The surface our binder covers is mostly loop: a stretch of small and hydrophobic residues flanked by lysines, with a piece of helix and a bit of strand at its edges. It belongs to a DUF1499 domain-containing protein from Halobacteriovorax, and the binder is a nanobody.

Here is the target, which may be one domain of that protein: MKNLLLILLTATLVTSCIDTTEPMGLGISVKKLGKVSGFALKECYEKNCVNSQREITDEKQFIEPIKIVATKDIAYEKIMKIILKEEGINIANSTSNYIRAKQVLYGKLVTDIEFFFGQNKKVQMRAEMRGVPYDLGNSRRVLESIRFKFHQNDY

And here is the starting nanobody: QVQLVETGGGSVQAGDSLTLSCAASERISSFYAIGWYRQVPGKEREPVAALDLKKDKTNYADSVEGRFTISRDNAKNTMYLRMSSLKPEDTAVYYCAAKKDYDSDNDYDYWGQGTQVTVSS

Structure prediction before any mutation:
């Protein structure tokens, strides 16, 4: 009885967190991702989101951007190579200064991952798991892992 | 449907100043962002300046920082790009843009027709 009630409550909570606006994949519509104004990534929607363009004092949602050491083109190619080697992460959309990828865990949990090759020798980063308030730190960890690999032994 | 109309383009010499205007068919205060882009023939259109109207925050391309200023006049429904210390590299067609739907996939939802700026050495 207690275990059945816990399962039902868990299932209800997950269902109630799902956006009803016809999302692509398991959560947020693609229409809610991308750049804003040519200079910024979109604001965080869920509490699990991290974004390098948030205030540095917002320790829960701020993440340090990647510093471009050489050129934007070299940084772009490095990020692309890192993503293409990552199991469970696939490119969803790319332009000359923007990359969107999707991480899929356990066949159903989708994290959207974005890179914007912007101003001041920075790669801005954003990650957010769809449709849930908490992702056990996954959005932060996936970006930190990519940033670590970007700076490690890489030319 | 928002309509945007640029004016103020023209030919000037290096070091000169020029101000572009963009009249909007709706209240600018209802937008999330306004911006200016430019395009040189054979190249991709690039962002020049943006104003986030909710945070009142400006952004500039590195190539124009300190020389260009984006602004708006809500009473006239007009946005501006003041360009100073112009260089021949600033020669391009300049487009104003507005973002009304924050959740759209595009950087901007509405675009003007463009105005030519030519800077001679």
């Amino acid at each position: 009885m207690k275990n059945l009630l816990l399962i039902l409550l868990t299932a209800t909570l997950v269902t109630s967190c799902i956006d009803t606006t016809e999302p692509m994949g398991l959560g947020i519509s693609v229409k809610k991702l991308g750049k804003v104004s040519g200079f910024a990534l979109k604001e965080c929607y869920e509490k699990n989101c991290v974004n390098s363009q948030r205030e540095i004092t917002d320790e829960k949602q701020f993440i340090e951007p990647i510093k471009i050491v050489a050129t934007k083109d070299i940084a772009y190619e490095k990020i692309m190579k890192i993503i293409l080697k990552e199991e469970g992460i696939n490119i969803a959309n790319s332009t000359s200064n923007y990359i969107r990828a999707k991480q899929v865990l356990y066949g159903k949990l989708v994290t959207d991952i974005e890179f914007f090759f912007g101003q001041n020798k920075k790669v801005q980063m954003r990650a957010e798991m769809r449709g849930v308030p908490y992702d056990l730190g996954n959005s932060r960890r996936v970006l930190e892992s990519i940033r670590f690999k970007f700076h490690q032994n890489d030319y | 449907q928002v309509q945007l109309v640029e004016t103020g383009g023209g030919s000037v010499q290096a070091g000169d100043s020029l101000t572009l205007s963009c009249a909007a068919s709706e209240r600018i205060s209802s937008f999330y962002a306004i911006g200016w882009y430019r395009q040189v023939p054979g190249k991709e259109r690039e962002p020049v300046a943006a104003l986030d109207l909710k945070k009142d925050k400006t952004n500039y391309a590195d190539s124009v920082e300190g020389r260009f200023t984006i602004s708006r006049d809500n009473a006239k429904n007009t946005m501006y790009l003041r360009m100073s210390s112009l260089k021949p590299e600033d020669t391009a067609v300049y487009y104003c843009a507005a973002k009304k739907d924050y959740d759209s996939d595009n950087d901007y939802d509405y675009w003007g027709q463009g105005t030519q700026v030519t800077v001679s050495s």

Every structure and every effect on binding here is a computed prediction, and none has been measured. Numbering runs sequentially along each chain, without an antibody scheme.

At the outset, the binder's P47, A50 and N59 gather around target F39, its D62 reaches target Q119 and N120, and CDR3 lies across the lysines and the loop between them. Each candidate is built on the best design so far, the incumbent, and compared with it. Substitutions carry forward only when a candidate takes over.

## Candidate 1: Y102I

We begin in CDR3, where Y102 rests against target V36 and K42 and hydrogen-bonds to the backbone of E43. For the Y102I variant, we'd expect far weaker binding than the starting design's.

No reliable binding pose emerges. Isoleucine has neither the ring's reach nor its hydroxyl, so this site probably needs more than hydrophobicity.

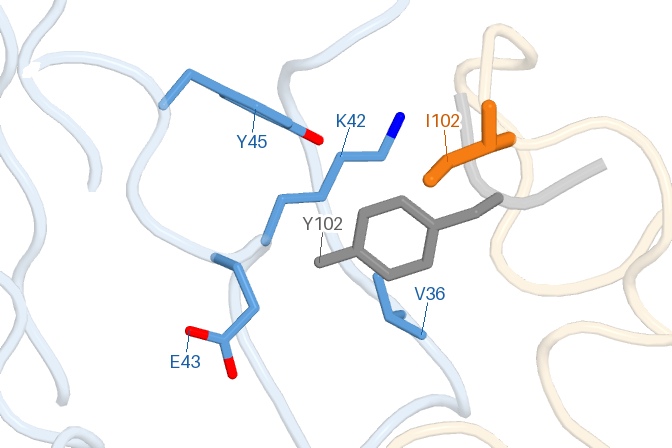
Y102I beside target V36, K42, E43 and Y45, with the old side chain gray, the new one orange and target residues blue. These views use one predicted model apiece and draw its polar contacts as dashes; the discussion ignores those that don't recur across predictions.

## Candidate 2: D105A/D107E

Also in CDR3, D105 touches target K31, while D107 only grazes the loop from K35 to G38. D105A/D107E is probably a better binder, and becomes the incumbent.

A105 makes no lasting contact, but E107 lies along K35, forms a salt bridge with it and hydrogen-bonds to the G38 backbone. The binder's Y102 also settles against E43. Glutamate's extra methylene plausibly brings the charge within reach, though we can't divide the credit between the substitutions.

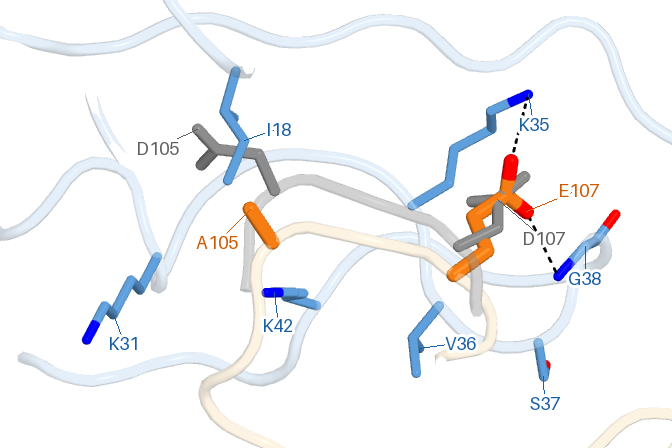
D105A/D107E with target K31, K42 and the loop from K35 to G38.

## Candidate 3: S104I/Y108E

The backbone of S104 hydrogen-bonds to target K42, and Y108 leans on S37 and bonds to its backbone. With S104I/Y108E, the predicted affinity falls sharply.

We get no trustworthy complex to inspect. Losing the ring could matter, as could a branched side chain constraining CDR3.

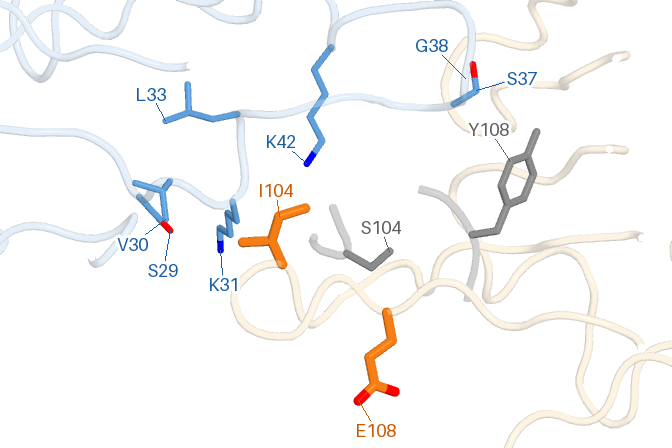
S104I/Y108E near target K31, S37, G38 and K42.

## Candidate 4: A105Q/E107S

A105 has no steady partner, whereas E107 holds target K35 and G38. In our computational screen, A105Q/E107S is predicted to weaken binding greatly.

Q105 meets target V30 and K31, bonding to the V30 backbone, and the binder's D103 gains a salt bridge to K32. But S107 only skims the loop, and the binder's P47 and Y102 lose their packing against G38 and E43, respectively. The new contacts apparently can't make up for these losses.

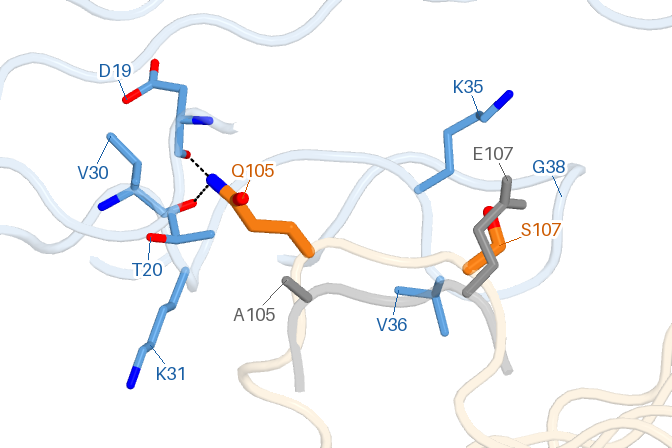
A105Q/E107S among target V30, K31, K35, V36 and G38.

## Candidate 5: A50M/D103Y

A50, in CDR2, sits against target F39, and D103, in CDR3, brushes K31 and K42. Engineered into the incumbent, A50M/D103Y is expected to loosen binding severely.

The prediction settles on no convincing pose. Methionine may crowd the space that alanine leaves for F39, but this pair doesn't isolate that effect.

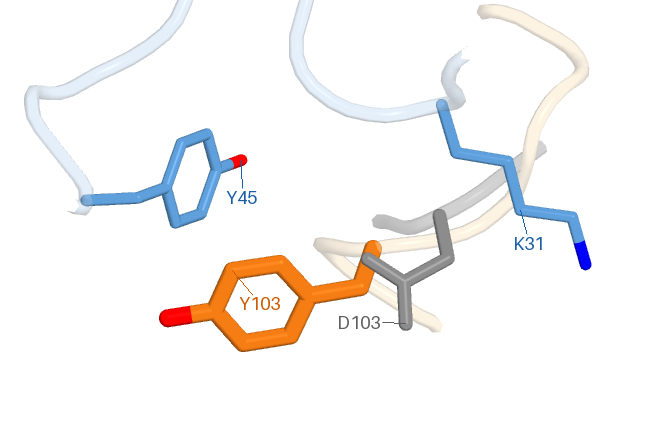
D103Y beside target K31 and Y45.

## Candidate 6: D103Q/E107A

Here we replace two acids: D103, lightly touching target K31 and K42, and E107, tied to K35 and G38. For this variant, we'd expect much weaker binding than the incumbent's.

Its placement on the target is unresolved. Alanine cannot form the K35 salt bridge, and removing two negative charges may be costly against so many lysines.

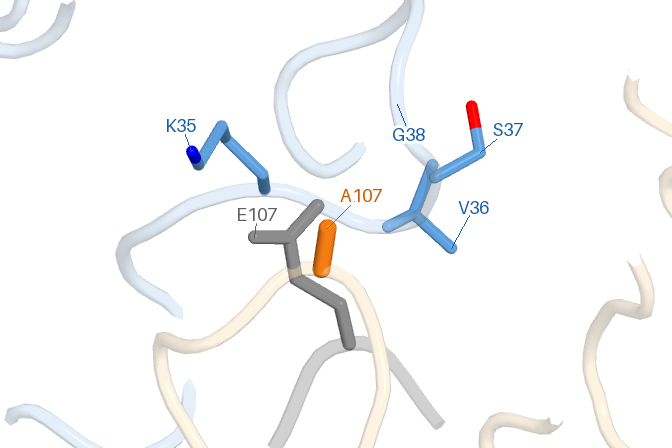
E107A beside target K35, V36, S37 and G38.

## Candidate 7: D103Y/E107D

We take the same two residues, D103 at the edge of target K31 and K42 and E107 paired with K35. D103Y/E107D is probably a worse binder.

Y103 rests on target K32, but D107 loses both the salt bridge and the G38 hydrogen bond. Its charge is unchanged, so a shorter reach is a likely explanation.

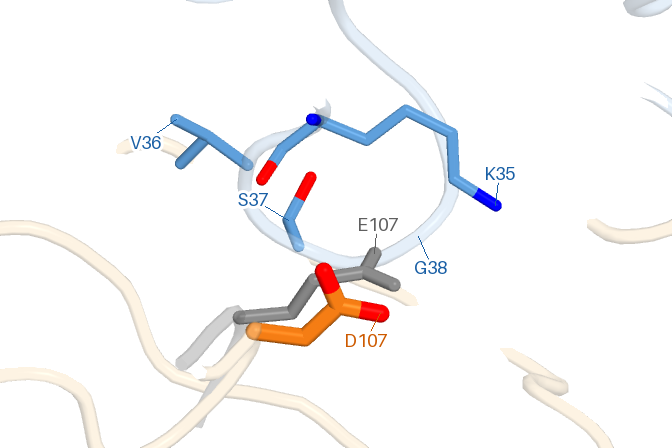
E107D with the target loop from K35 to G38.

## Candidate 8: S104Q/A105Y

S104 meets target K42 through its backbone, and A105 has no consistent contact. With S104Q/A105Y, the modelled affinity drops steeply.

No dependable pose is found, so contacts can't tell us why. Two larger neighbors may be too much for this part of CDR3.

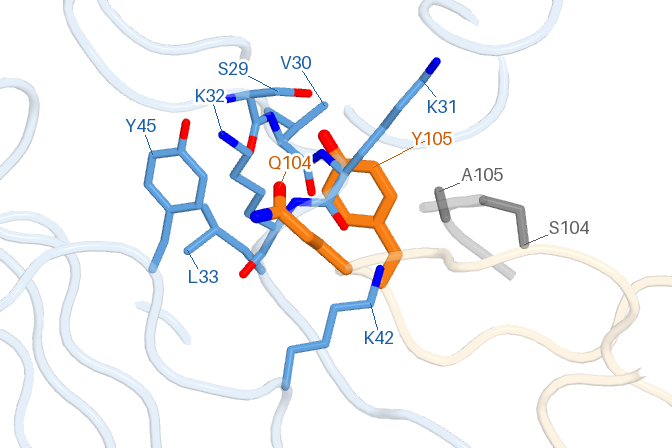
S104Q/A105Y, laid onto the earlier design's pose, near target K31, K32 and K42.

## Candidate 9: Y32M

Now to CDR1, where Y32 has no regular contact with the target. Our screen predicts that Y32M weakens binding.

M32 makes none either, yet the binder's K99 loses its packing against V36, and Y102 its packing against E43. Perhaps the tyrosine supports CDR3 from within the nanobody.

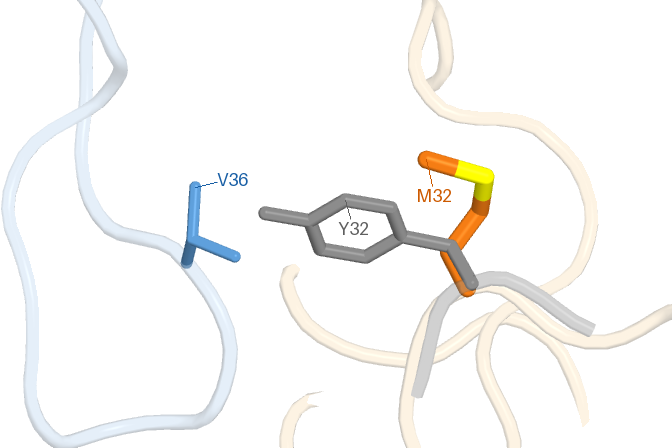
Y32M with target V36.

## Candidate 10: A33I

Next door, A33 also lacks a steady target contact. Introduced into the incumbent, A33I tightens predicted binding, and we carry it forward.

I33 reaches target V36 and S37. This single substitution probably works by filling a gap, placing a branched hydrocarbon against the target's valine.

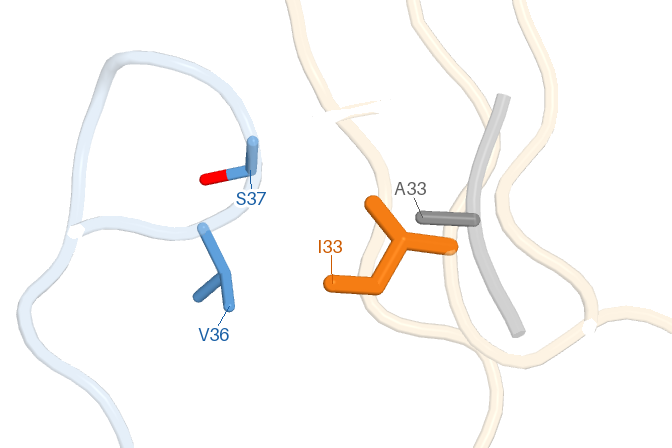
A33I beside target V36 and S37.

## Candidate 11: N59F/D103Y

N59, in CDR2, touches target F39, and in this incumbent D103 forms a salt bridge with K32. For N59F/D103Y, we'd expect stronger binding, so it takes over.

F59 covers both F39 and A40, while Y103 lies against K31 and K32. The salt bridge goes, as does the bond from the binder's S104 to K42. Aromatic rings suit both a hydrophobic patch and the hydrocarbon stems of lysines, so either substitution could contribute.

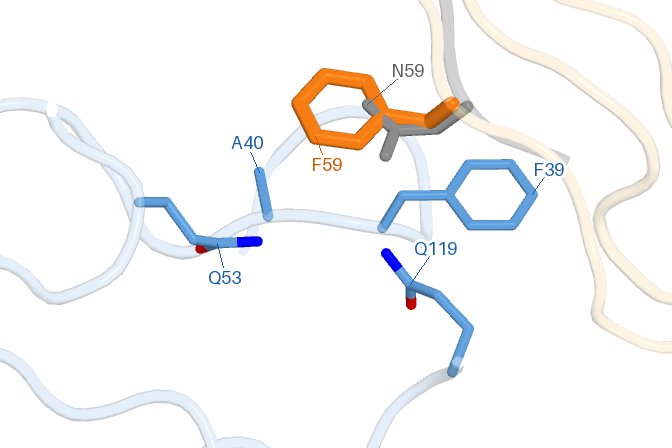
N59F with target F39, A40, Q53 and Q119.

## Candidate 12: F59Y/K99I

F59 covers target F39 and A40, and K99, in CDR3, now only brushes V36. F59Y/K99I is probably a far worse binder.

Y59 keeps both partners, and I99 grazes S37. Elsewhere, the binder's Y103 trades K31 for Y45, Y102 loses K42, and E107 no longer lies along K35. CDR3 seems to shift, though either substitution could be responsible.

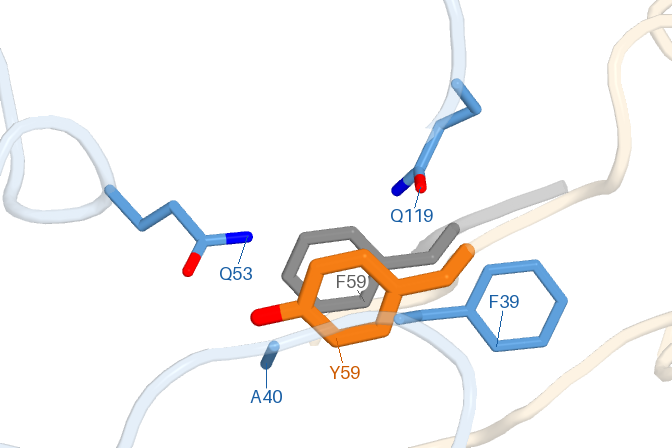
F59Y with target F39, A40, Q53 and Q119.

## Candidate 13: F59I

This time we change only F59, the ring against target F39 and A40. With F59I, the computed affinity falls.

I59 keeps F39 but loses A40. New polar contacts appear, from the binder's Y37, K57 and Y60 to target G38, E55 and Q119, respectively, without rescuing it. Phenylalanine's broad face probably fits this patch better.

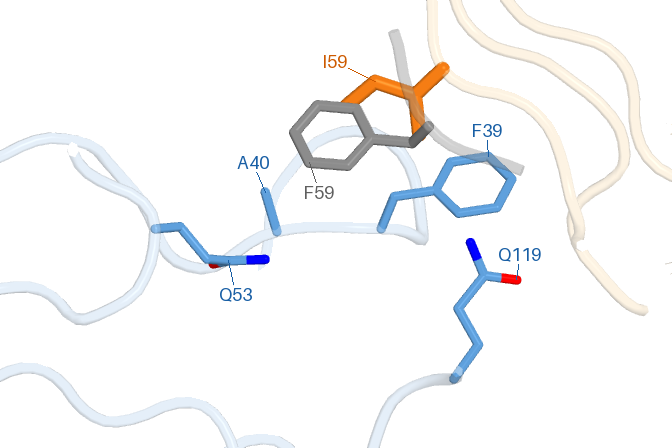
F59I with target F39, A40, Q53 and Q119.

## Candidate 14: D56G

D56 sits in CDR2 without a stable partner on the target. In our screen, D56G is predicted to leave binding about unchanged, and the incumbent stays.

G56 has no partner either, which suggests this side chain contributes little.

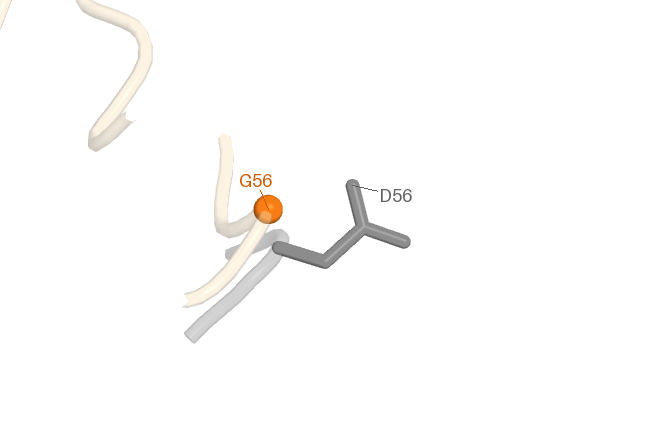
D56G, with no target residue close enough to be drawn.

## Candidate 15: Y108N

Back in CDR3, Y108 presses against target S37 and hydrogen-bonds to its backbone. Built into the incumbent, Y108N is expected to loosen binding substantially.

N108 hardly reaches S37, and the binder's E107 loses its packing along K35. The binder's Y37 picks up a bond to the S37 backbone, apparently a poor replacement. The large ring may both grip the loop and steady its own neighbor.

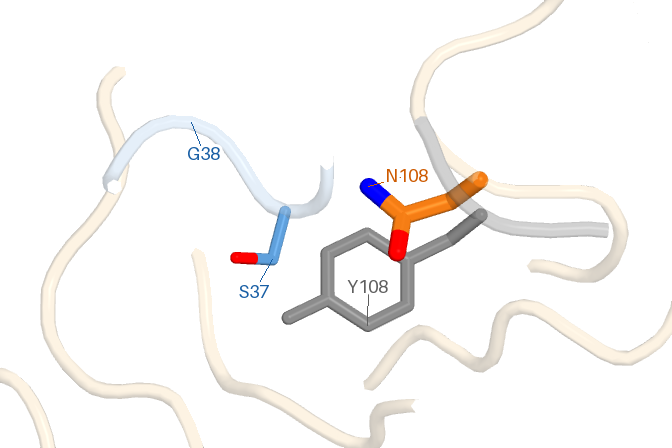
Y108N beside target S37 and G38.

## Candidate 16: K99L

We return to K99 and its glancing contact with target V36. For K99L, we'd expect binding on par with the incumbent's, and we keep the lysine.

L99 touches V36 just as lightly. The positive charge therefore seems dispensable, and is unlikely by itself to explain what happened with F59Y/K99I.

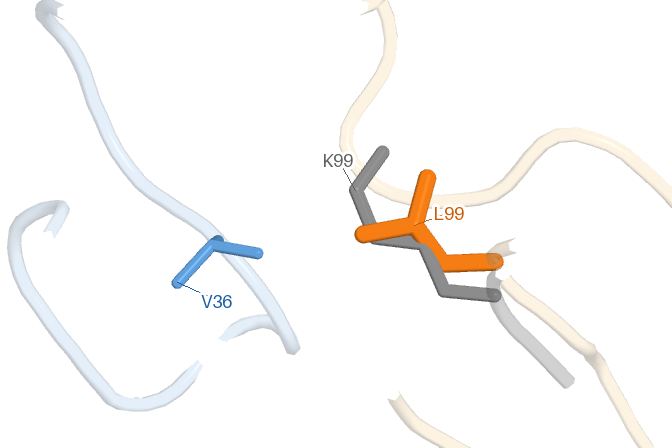
K99L beside target V36.

## Candidate 17: Y103D/E107D

Y103 rests on target K31 and K32, while E107 touches V36, pairs with K35 and bonds to G38. Y103D/E107D is probably a worse binder.

D103 regains its salt bridge to K32, and the binder's S104 its bond to K42. D107 touches S37 and keeps the G38 bond, but loses K35 and V36. Again aspartate seems too short, although losing the ring at 103 may also count.

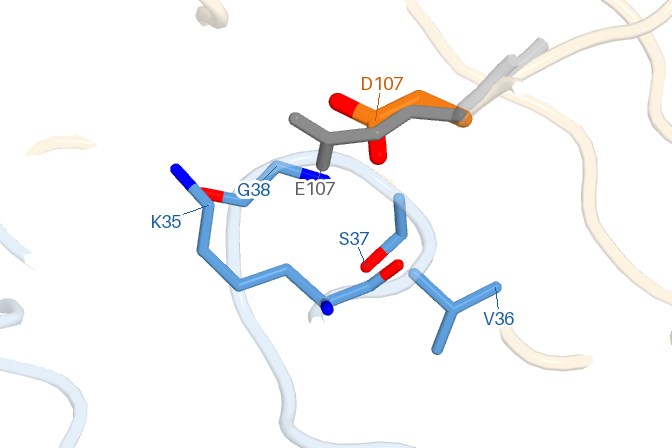
E107D with target K35, V36, S37 and G38.

## Candidate 18: E107A/Y108T

Together, E107 and Y108 hold the target loop from K35 to G38. With E107A/Y108T, the predicted affinity falls a long way.

No credible pose remains. These short side chains presumably can't replace the salt bridge and the ring, which fits our earlier results at both positions.

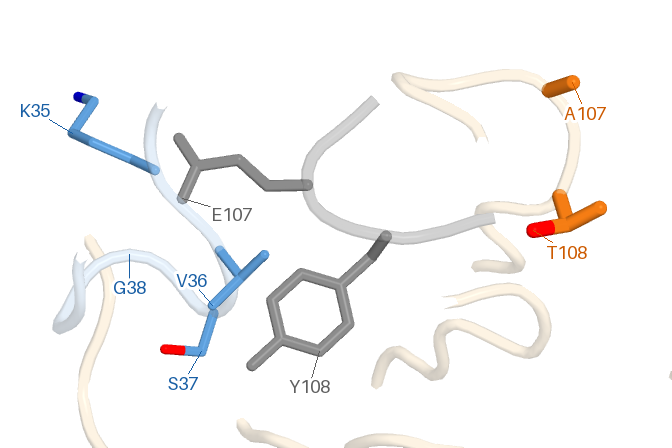
E107A/Y108T, laid onto the earlier design's pose, beside target K35, V36, S37 and G38.

## What this target wants

The best design overall is candidate 11, carrying A33I/N59F/D103Y/D105A/D107E. Its modelled interface is confident, and it is predicted to bind far better than the starting nanobody.

Here is its sequence: QVQLVETGGGSVQAGDSLTLSCAASERISSFYIIGWYRQVPGKEREPVAALDLKKDKTFYADSVEGRFTISRDNAKNTMYLRMSSLKPEDTAVYYCAAKKDYYSANEYDYWGQGTQVTVSS

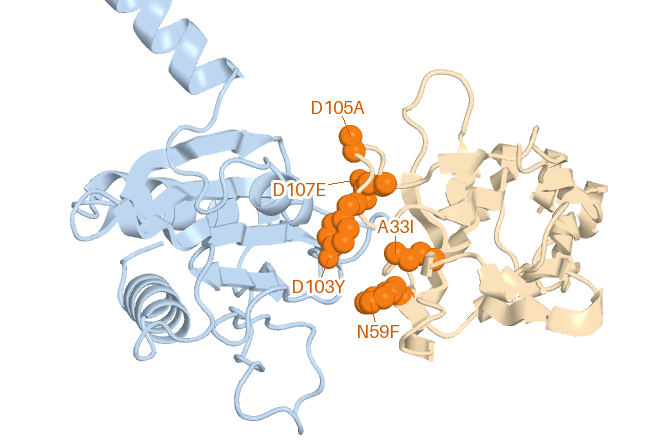
The final complex, with the target pale blue, the binder pale orange and side chains that differ from the start as orange spheres.

The predictions favor a grip on the target loop from K35 to E43. On the binder, that means tyrosine at 102 for V36, K42 and E43, tyrosine at 108 for S37, and isoleucine at 33 for V36 and S37. Position 107 appears to need glutamate, long enough to pair with K35, though it was only ever changed alongside another residue.

Around target F39, they favor phenylalanine at binder position 59, alongside the original P47, A50 and A61. Tyrosine at 103 suits target K31 and K32, but its own contribution was never isolated. The binder's D62 holds target Q119 and N120, and remains untested.

Glycine at 56 and leucine at 99 look tolerable. The predictions argue against trading the rings at 32, 59, 102 or 108 for nonaromatic side chains, against shortening 107 and, more tentatively, against adding bulk at 50, 104 or 105. Above all, they favor keeping the hold on the central loop over collecting polar contacts at its edges.